Student: The target is a NUDIX domain-containing protein from Cyanobacteriota: MKPIANIFTKGSTTQISVAVAILVQKGQYLLQLRDEIPTIVYPGVWGLFGGHLENGETPEAGIERELWEEIGYCPSDLTLFGCYGDIRVLRYVFHGCLDVPLTALSLQEGWDMQLWGVDEIFKGERLSDCSGDCRPIAQPHRTILNDFLRIYPQNC

The starting antibody Fv is: VH: EVQLVQSGAEVKKPGASVKVSCKASGYDFSYYAMHWVRQAPGQGLEWIGYIVAKIGEITYRRKFQGRVTMTADTSTSTVYMELSSLRSEDTAVYYCARVPGFGNKGSYWGQGTLVTVSS VL: DVQVTQSPSSLSASVGDRVTITCRSSQSILYGNGKNRLSWYLHKPGKAPQLLIYEASNRASGVPDRFSGSGSGTDFTLTISSLQPEDFATYYCQQAKNLKLTFGQGTKVEIK

Predicted structure:
Amino acid sequence: MKPIANIFTKGSTTQISVAVAILVQKGQYLLQLRDEIPTIVYPGVWGLFGGHLENGETPEAGIERELWEEIGYCPSDLTLFGCYGDIRVLRYVFHGCLDVPLTALSLQEGWDMQLWGVDEIFKGERLSDCSGDCRPIAQPHRTILNDFLRIYPQNC
Amino acid sequence: EVQLVQSGAEVKKPGASVKVSCKASGYDFSYYAMHWVRQAPGQGLEWIGYIVAKIGEITYRRKFQGRVTMTADTSTSTVYMELSSLRSEDTAVYYCARVPGFGNKGSYWGQGTLVTVSS
Amino acid sequence: DVQVTQSPSSLSASVGDRVTITCRSSQSILYGNGKNRLSWYLHKPGKAPQLLIYEASNRASGVPDRFSGSGSGTDFTLTISSLQPEDFATYYCQQAKNLKLTFGQGTKVEIK
């Protein structure tokens, strides 16, 4: 499936909308290690920052709000990469450059955040320093990242 | 049940090498960091490094870089630590261990392997 | 690299005493989720180290409730509320930031 804005799954009356961000620094990709809490989606695995859109919120406003809430930072150059959907979830995927060091970010959710290299993303798992074991990337986010890397192999 | 079982005691001369084994059972050891820790007589616990067999990741404490080699055999669920160019100060009990992390509350230690380095 | 320093290096106590051991980390080990990567171990000669406390304040399975841990960031405390005969041992704090483990020098608790 091509990850451009005009590719769209057929809508579902129960479908939720989320926005996520691909943040890039010097050819590496920022991922969050999610808390292992039974009440959240994809607990204890790596994923993109982002979350549910609020009622009446545009994807652009939503991803900006989520990034400020989750890491205390939002790139000024966020651009829509595309939309990914199934019968349950429609994901608006943005990308932008991370122009500050990780030490300038304030992680407010999740166990950890790390910059991932391209080879690690293609493998789809990596040692989590804070848990002491290998943790995979959430499958929907892995699909998005693999597509992004193949279409835009060089950026930031 | 999780168990870590180490090879038996070794006596070595200075300049030799020693290879200690640690066999894991009761879990898929390859997904977890396996640490090596030693205690010399009259000293505290000293971290040596870790290996993650699944992804081939290895980290050594700088003090041991160049003298320690960690390997794993996933078919036998065994981790090895080899220390070369032995000195008398390398006399210690060597432990393999899995330590707690977020989401992984368990702590599992081998029984220890005494390595004695004497002339 | 993160260093941890324990105090005291040894102490003498009687059965029934309250014992307090401190551990100081050279860097904060507090994560944004409010958890700390600090553990406490009990170690007796001839035996492997035994986990007492993980994440600074959580008691490991099977550990009696007289053992408690507290603190956050850089300063941590292990408390034994009423010392028992089996508690005479050496205690270590251990940090695991980035899986590069560092142990305190140890605190030997001896019978008075």

Tutor: Every structure and binding outcome here comes from computation, not from experiment.

Student: The first round is H:Y32→F, with each chain numbered sequentially, H: and L: marking the binder's heavy and light chains, and target residues unprefixed. This CDR-H1 tyrosine rests against D133. Would the edit likely compromise the binder's hold?

Tutor: Unlikely; the hold is predicted to tighten, and this design becomes the template for further edits. Phenylalanine still lies against D133, which suggests that the ring supplies the contact and the hydroxyl is unnecessary.

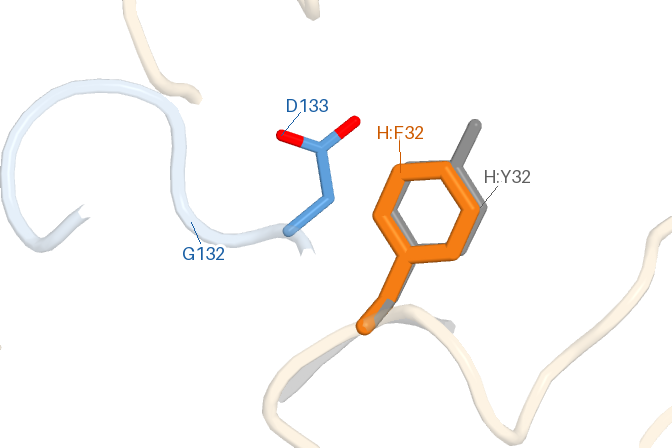
H:Y32→F, with the old side chain in gray, the new one in orange, and target residues G132 and D133 in blue. Each close-up shows one of several predicted models, with close polar atoms joined by dashes; the text counts only contacts that most of the models share.

Student: L:N98, in CDR-L3, only grazes D129. Does L:N98→Y make this a weaker binder?

Tutor: Yes, far weaker by prediction, so the template stays. No reliable bound arrangement emerges. The ring may be too bulky here, but there are no contacts to confirm that.

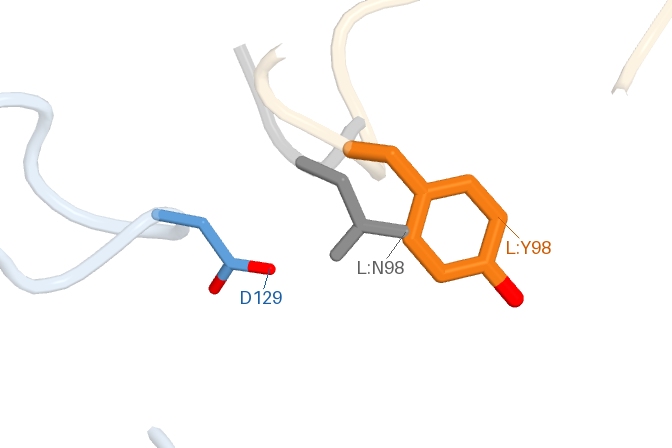
L:N98→Y, shown with target residue D129.

Student: H:M34, in CDR-H1, makes no lasting target contact, while H:N104, in CDR-H3, hydrogen-bonds to D133 and the S131 backbone. What happens to binding with H:M34→L/H:N104→T?

Tutor: It likely falls sharply, and both edits are dropped. The binder cannot be placed with confidence. The shorter threonine may fail to reproduce the amide's hydrogen bonds, though the leucine could also be responsible.

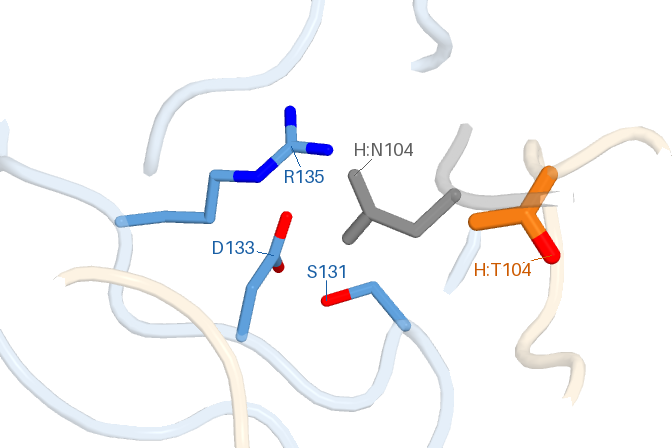
H:N104→T, with target residues S131, D133 and R135.

Student: H:Y31, in CDR-H1, bonds backbone to backbone with C134. Good or bad for binding: H:Y31→R?

Tutor: Good, as predicted, and it joins the template. Arginine keeps the backbone bond, lies along D133 and C134, and forms a salt bridge with D133. Elsewhere, H:E57 comes against L127. The new charge pair probably outweighs any repulsion from nearby R135.

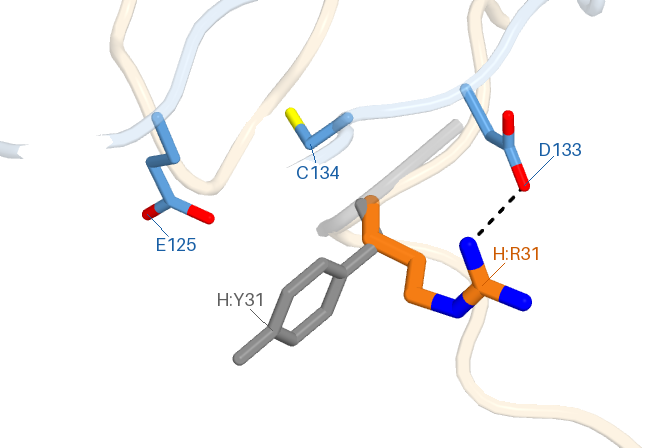
H:Y31→R, with target residues E125, D133 and C134.

Student: H:G101, in CDR-H3, just brushes C130 and S131. Would H:G101→S bind better or worse than the template?

Tutor: Much worse, as modelled, so glycine stays. Serine presses against S131 and hydrogen-bonds to its backbone, so the contacts don't explain the loss. Perhaps the loop needs a backbone shape that glycine adopts more easily.

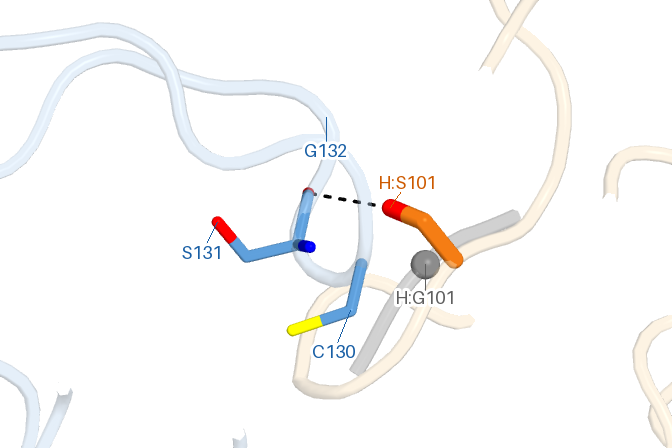
H:G101→S, with target residues C130, S131 and G132.

Student: Neither L:K35 in CDR-L1 nor L:A96 in CDR-L3 touches the target consistently. Would L:K35→R/L:A96→K likely compromise the hold?

Tutor: Unlikely; the computed hold tightens, and both edits enter the template. L:R35 just reaches W111, and L:K96 skims D129 and C130, although H:I55 loses its packing with L127 and L:R37 with C130. Extra positive charge near acidic D129 may help, but neither edit can be credited alone.

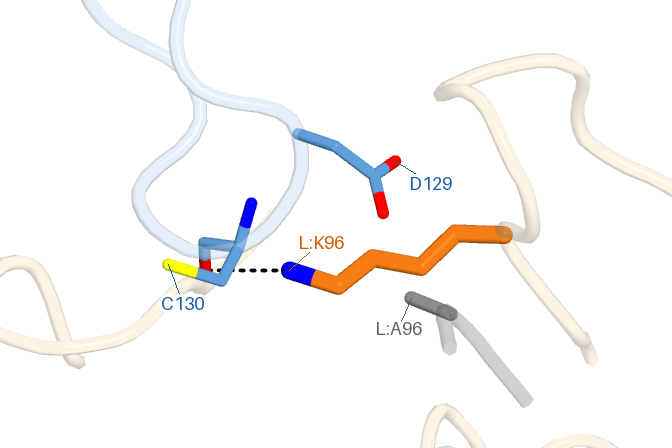
L:A96→K, with target residues D129 and C130.

Student: H:F32 sits against D133. Does H:F32→L weaken the binder?

Tutor: Yes, it is predicted to be weaker, and phenylalanine remains. Leucine still meets D133, but neighbouring H:R31 no longer nestles against that residue. A flat ring may support this arrangement better than a branched side chain.

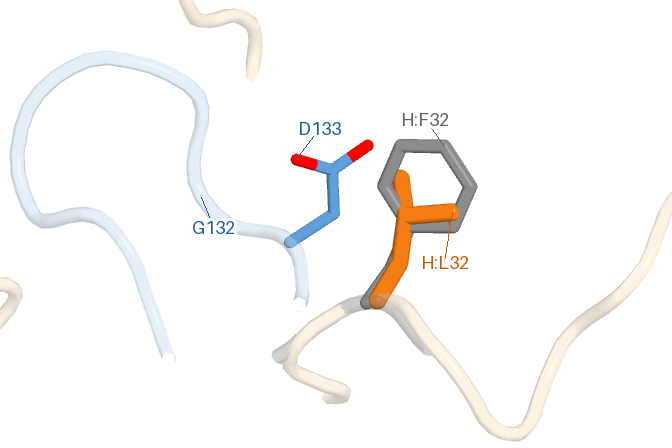
H:F32→L, with target residues G132 and D133.

Student: With H:F32 against D133 and H:N104 bonded to S131 and D133, what happens to binding in the H:F32→W/H:N104→P variant?

Tutor: It is expected to drop steeply, so neither edit is kept. No dependable complex is predicted. Tryptophan may crowd the site, while proline removes the amide and constrains the loop, and their effects can't be separated.

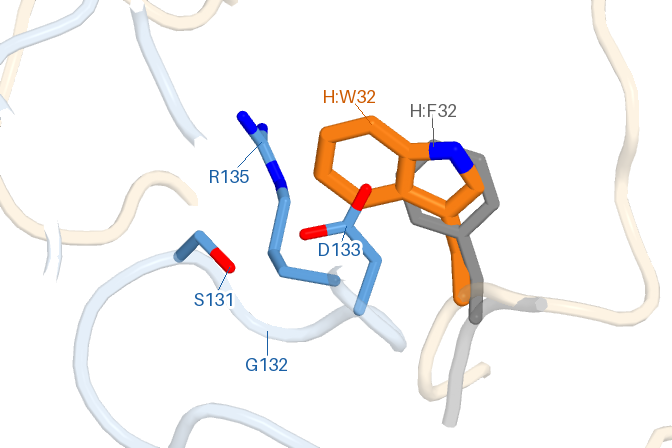
H:F32→W, with target residues S131, G132, D133 and R135.

Student: L:K96 lightly contacts D129 and C130. Is L:K96→Y good or bad for binding?

Tutor: Very bad in the prediction, and lysine stays. Tyrosine only grazes D129, and the loss comes even though L:Y31 gains contacts with W111 and D112, including a hydrogen bond to the latter. A flexible, positive side chain probably suits the space by D129 better than a neutral ring.

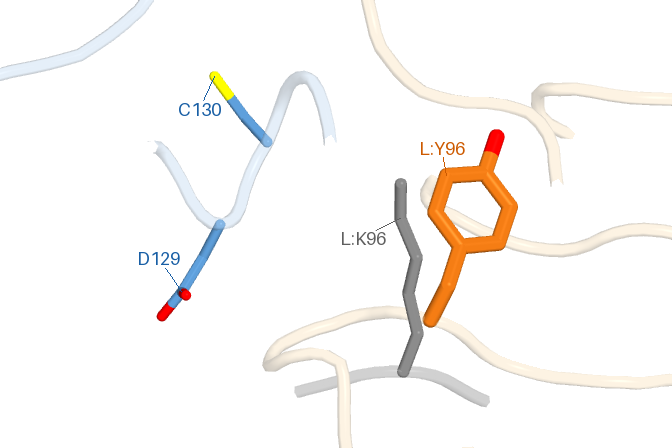
L:K96→Y, with target residues D129 and C130.

Student: In this template, L:N98 makes a backbone hydrogen bond to D129. Would L:N98→H bind better or worse?

Tutor: Worse than the template, by prediction, so it is set aside. Histidine keeps that bond, leaving no clear cause in the contacts. Together with the tyrosine result, it hints that larger side chains fit poorly here.

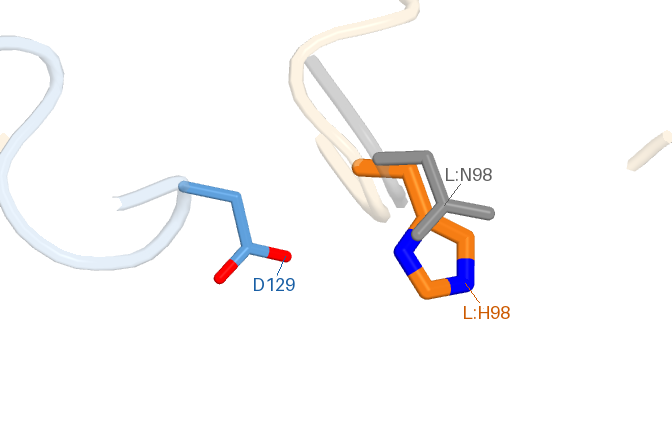
L:N98→H, shown with target residue D129.

Student: H:F32 leans on D133, and H:G101 skims C130 and S131. Would H:F32→Y/H:G101→S likely compromise the hold?

Tutor: Yes, severely, according to the prediction, and the template stands. The binder's placement is too uncertain to read contacts from. The result agrees with earlier rounds, where each of these residues is separately the less favored choice.

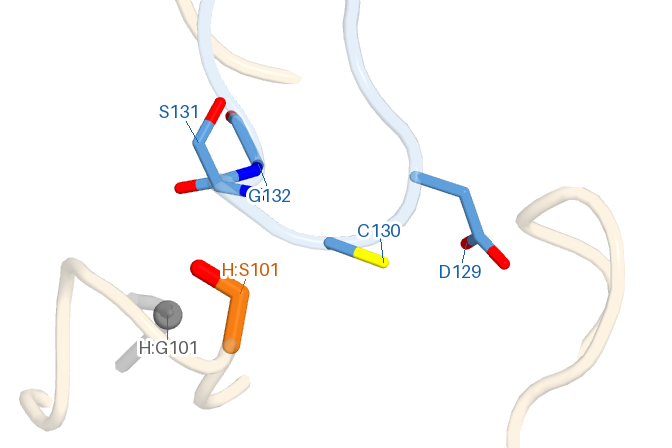
H:G101→S, with target residues D129, C130, S131 and G132.

Student: H:F102, in CDR-H3, lies against W111 and C130 and shares a backbone hydrogen bond with C130. L:Y31, in CDR-L1, also rests on C130. Does H:F102→R/L:Y31→P give a weaker binder?

Tutor: Yes, a far weaker one as computed, and it is discarded. Arginine retains the phenylalanine's contacts, but proline has no stable contact and L:L99 leaves G132. H:A33 now meets L127 and L:K96 bonds to the D129 backbone, without making up the difference. Losing aromatic cover around C130 is a plausible cause, through either edit or both.

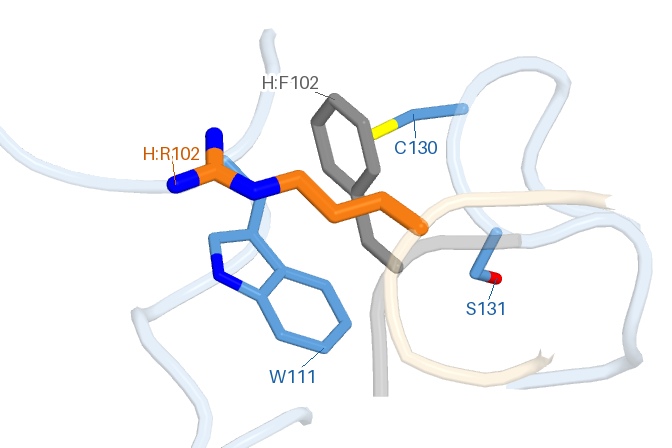
H:F102→R, with target residues W111, C130 and S131.

Student: H:K54, in CDR-H2, lies against E125 in a salt bridge, and H:F102 covers W111 and C130. What happens to binding with H:K54→N/H:F102→L?

Tutor: Predicted binding goes down, so the template is unchanged. Leucine preserves the contacts at H:102, but asparagine scarcely reaches E125 and C134. L:N33 gains a bond to the W111 backbone, while H:R31 loses its packing with D133. The missing salt bridge is a reasonable suspect, though leucine may contribute.

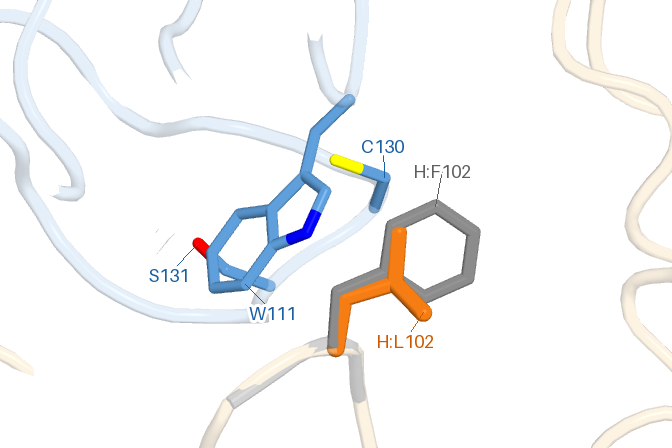
H:F102→L, with target residues W111, C130 and S131.

Student: H:F102 again starts against W111 and C130, and L:N98 has its backbone bond to D129. Good or bad for binding: H:F102→H/L:N98→Q?

Tutor: Bad, by a large predicted margin, and neither is carried forward. Both positions keep their contacts and histidine adds a hydrogen bond to W111, while L:L99 slips off G132. That hardly explains so large a loss. A more polar ring or a longer amide may fit less well.

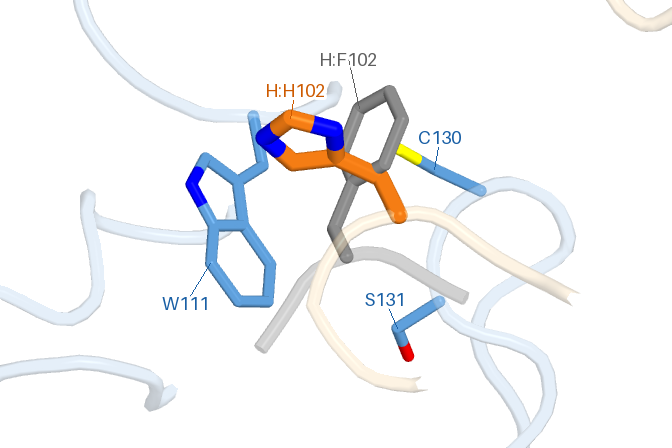
H:F102→H, with target residues W111, C130 and S131.

Student: H:K54 pairs with E125, and L:N98 bonds to D129. Would H:K54→Y/L:N98→Q bind better or worse than the template?

Tutor: Far worse, as modelled, so the template holds. Tyrosine touches E125 with a hydrogen bond in place of the salt bridge, and glutamine only brushes D129. H:R31 moves its salt bridge from D133 to E125, away from R135. H:I55 regains L127, and L:Y31 bonds to D112. The rearranged charge pairs may be costly, but neither edit is tested alone.

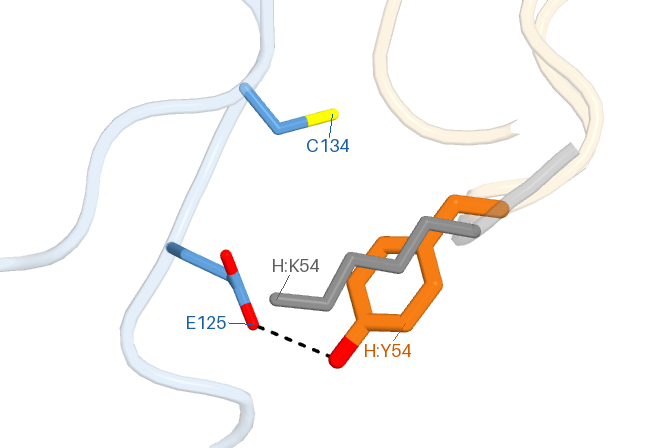
H:K54→Y, with target residues E125 and C134.

Student: Which design is best overall?

Tutor: The one carrying H:Y31→R/H:Y32→F/L:K35→R/L:A96→K. It is predicted to bind far better than the start, with moderate confidence in the modelled interface. Its sequence is: VH: EVQLVQSGAEVKKPGASVKVSCKASGYDFSRFAMHWVRQAPGQGLEWIGYIVAKIGEITYRRKFQGRVTMTADTSTSTVYMELSSLRSEDTAVYYCARVPGFGNKGSYWGQGTLVTVSS VL: DVQVTQSPSSLSASVGDRVTITCRSSQSILYGNGRNRLSWYLHKPGKAPQLLIYEASNRASGVPDRFSGSGSGTDFTLTISSLQPEDFATYYCQQKKNLKLTFGQGTKVEIK

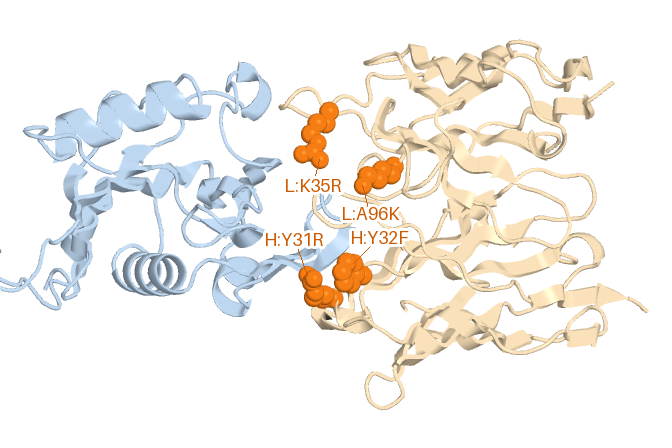
The whole final complex, with the target in pale blue, the binder in pale orange, and side chains that differ from the start as orange spheres.

Student: What does this target want from a binder?

Tutor: The predictions favor positive side chains facing its acidic residues: H:R31 at D133, H:K54 at E125, and L:R37 at D129, with L:K96 nearby. They favor phenylalanine over tyrosine or leucine at H:32. They also support aromatic rings at H:102, against W111 and C130, and at L:31, against C130. H:Y50, H:V52, H:E57 and L:L99 surround the hydrophobic L127.

Backbone hydrogen bonds from H:R31, H:A33, H:F102, L:N98 and L:L99 anchor the stretch from D129 to C134, helped by the amide of H:N104. The preferences at H:54, H:102, H:104 and L:31 are less certain, since they rest on paired edits.

The predictions argue against serine for H:G101, tyrosine for L:K96, and larger side chains at L:98. They also caution against choosing an edit just because it adds a hydrogen bond, since several designs gain one and still lose predicted binding.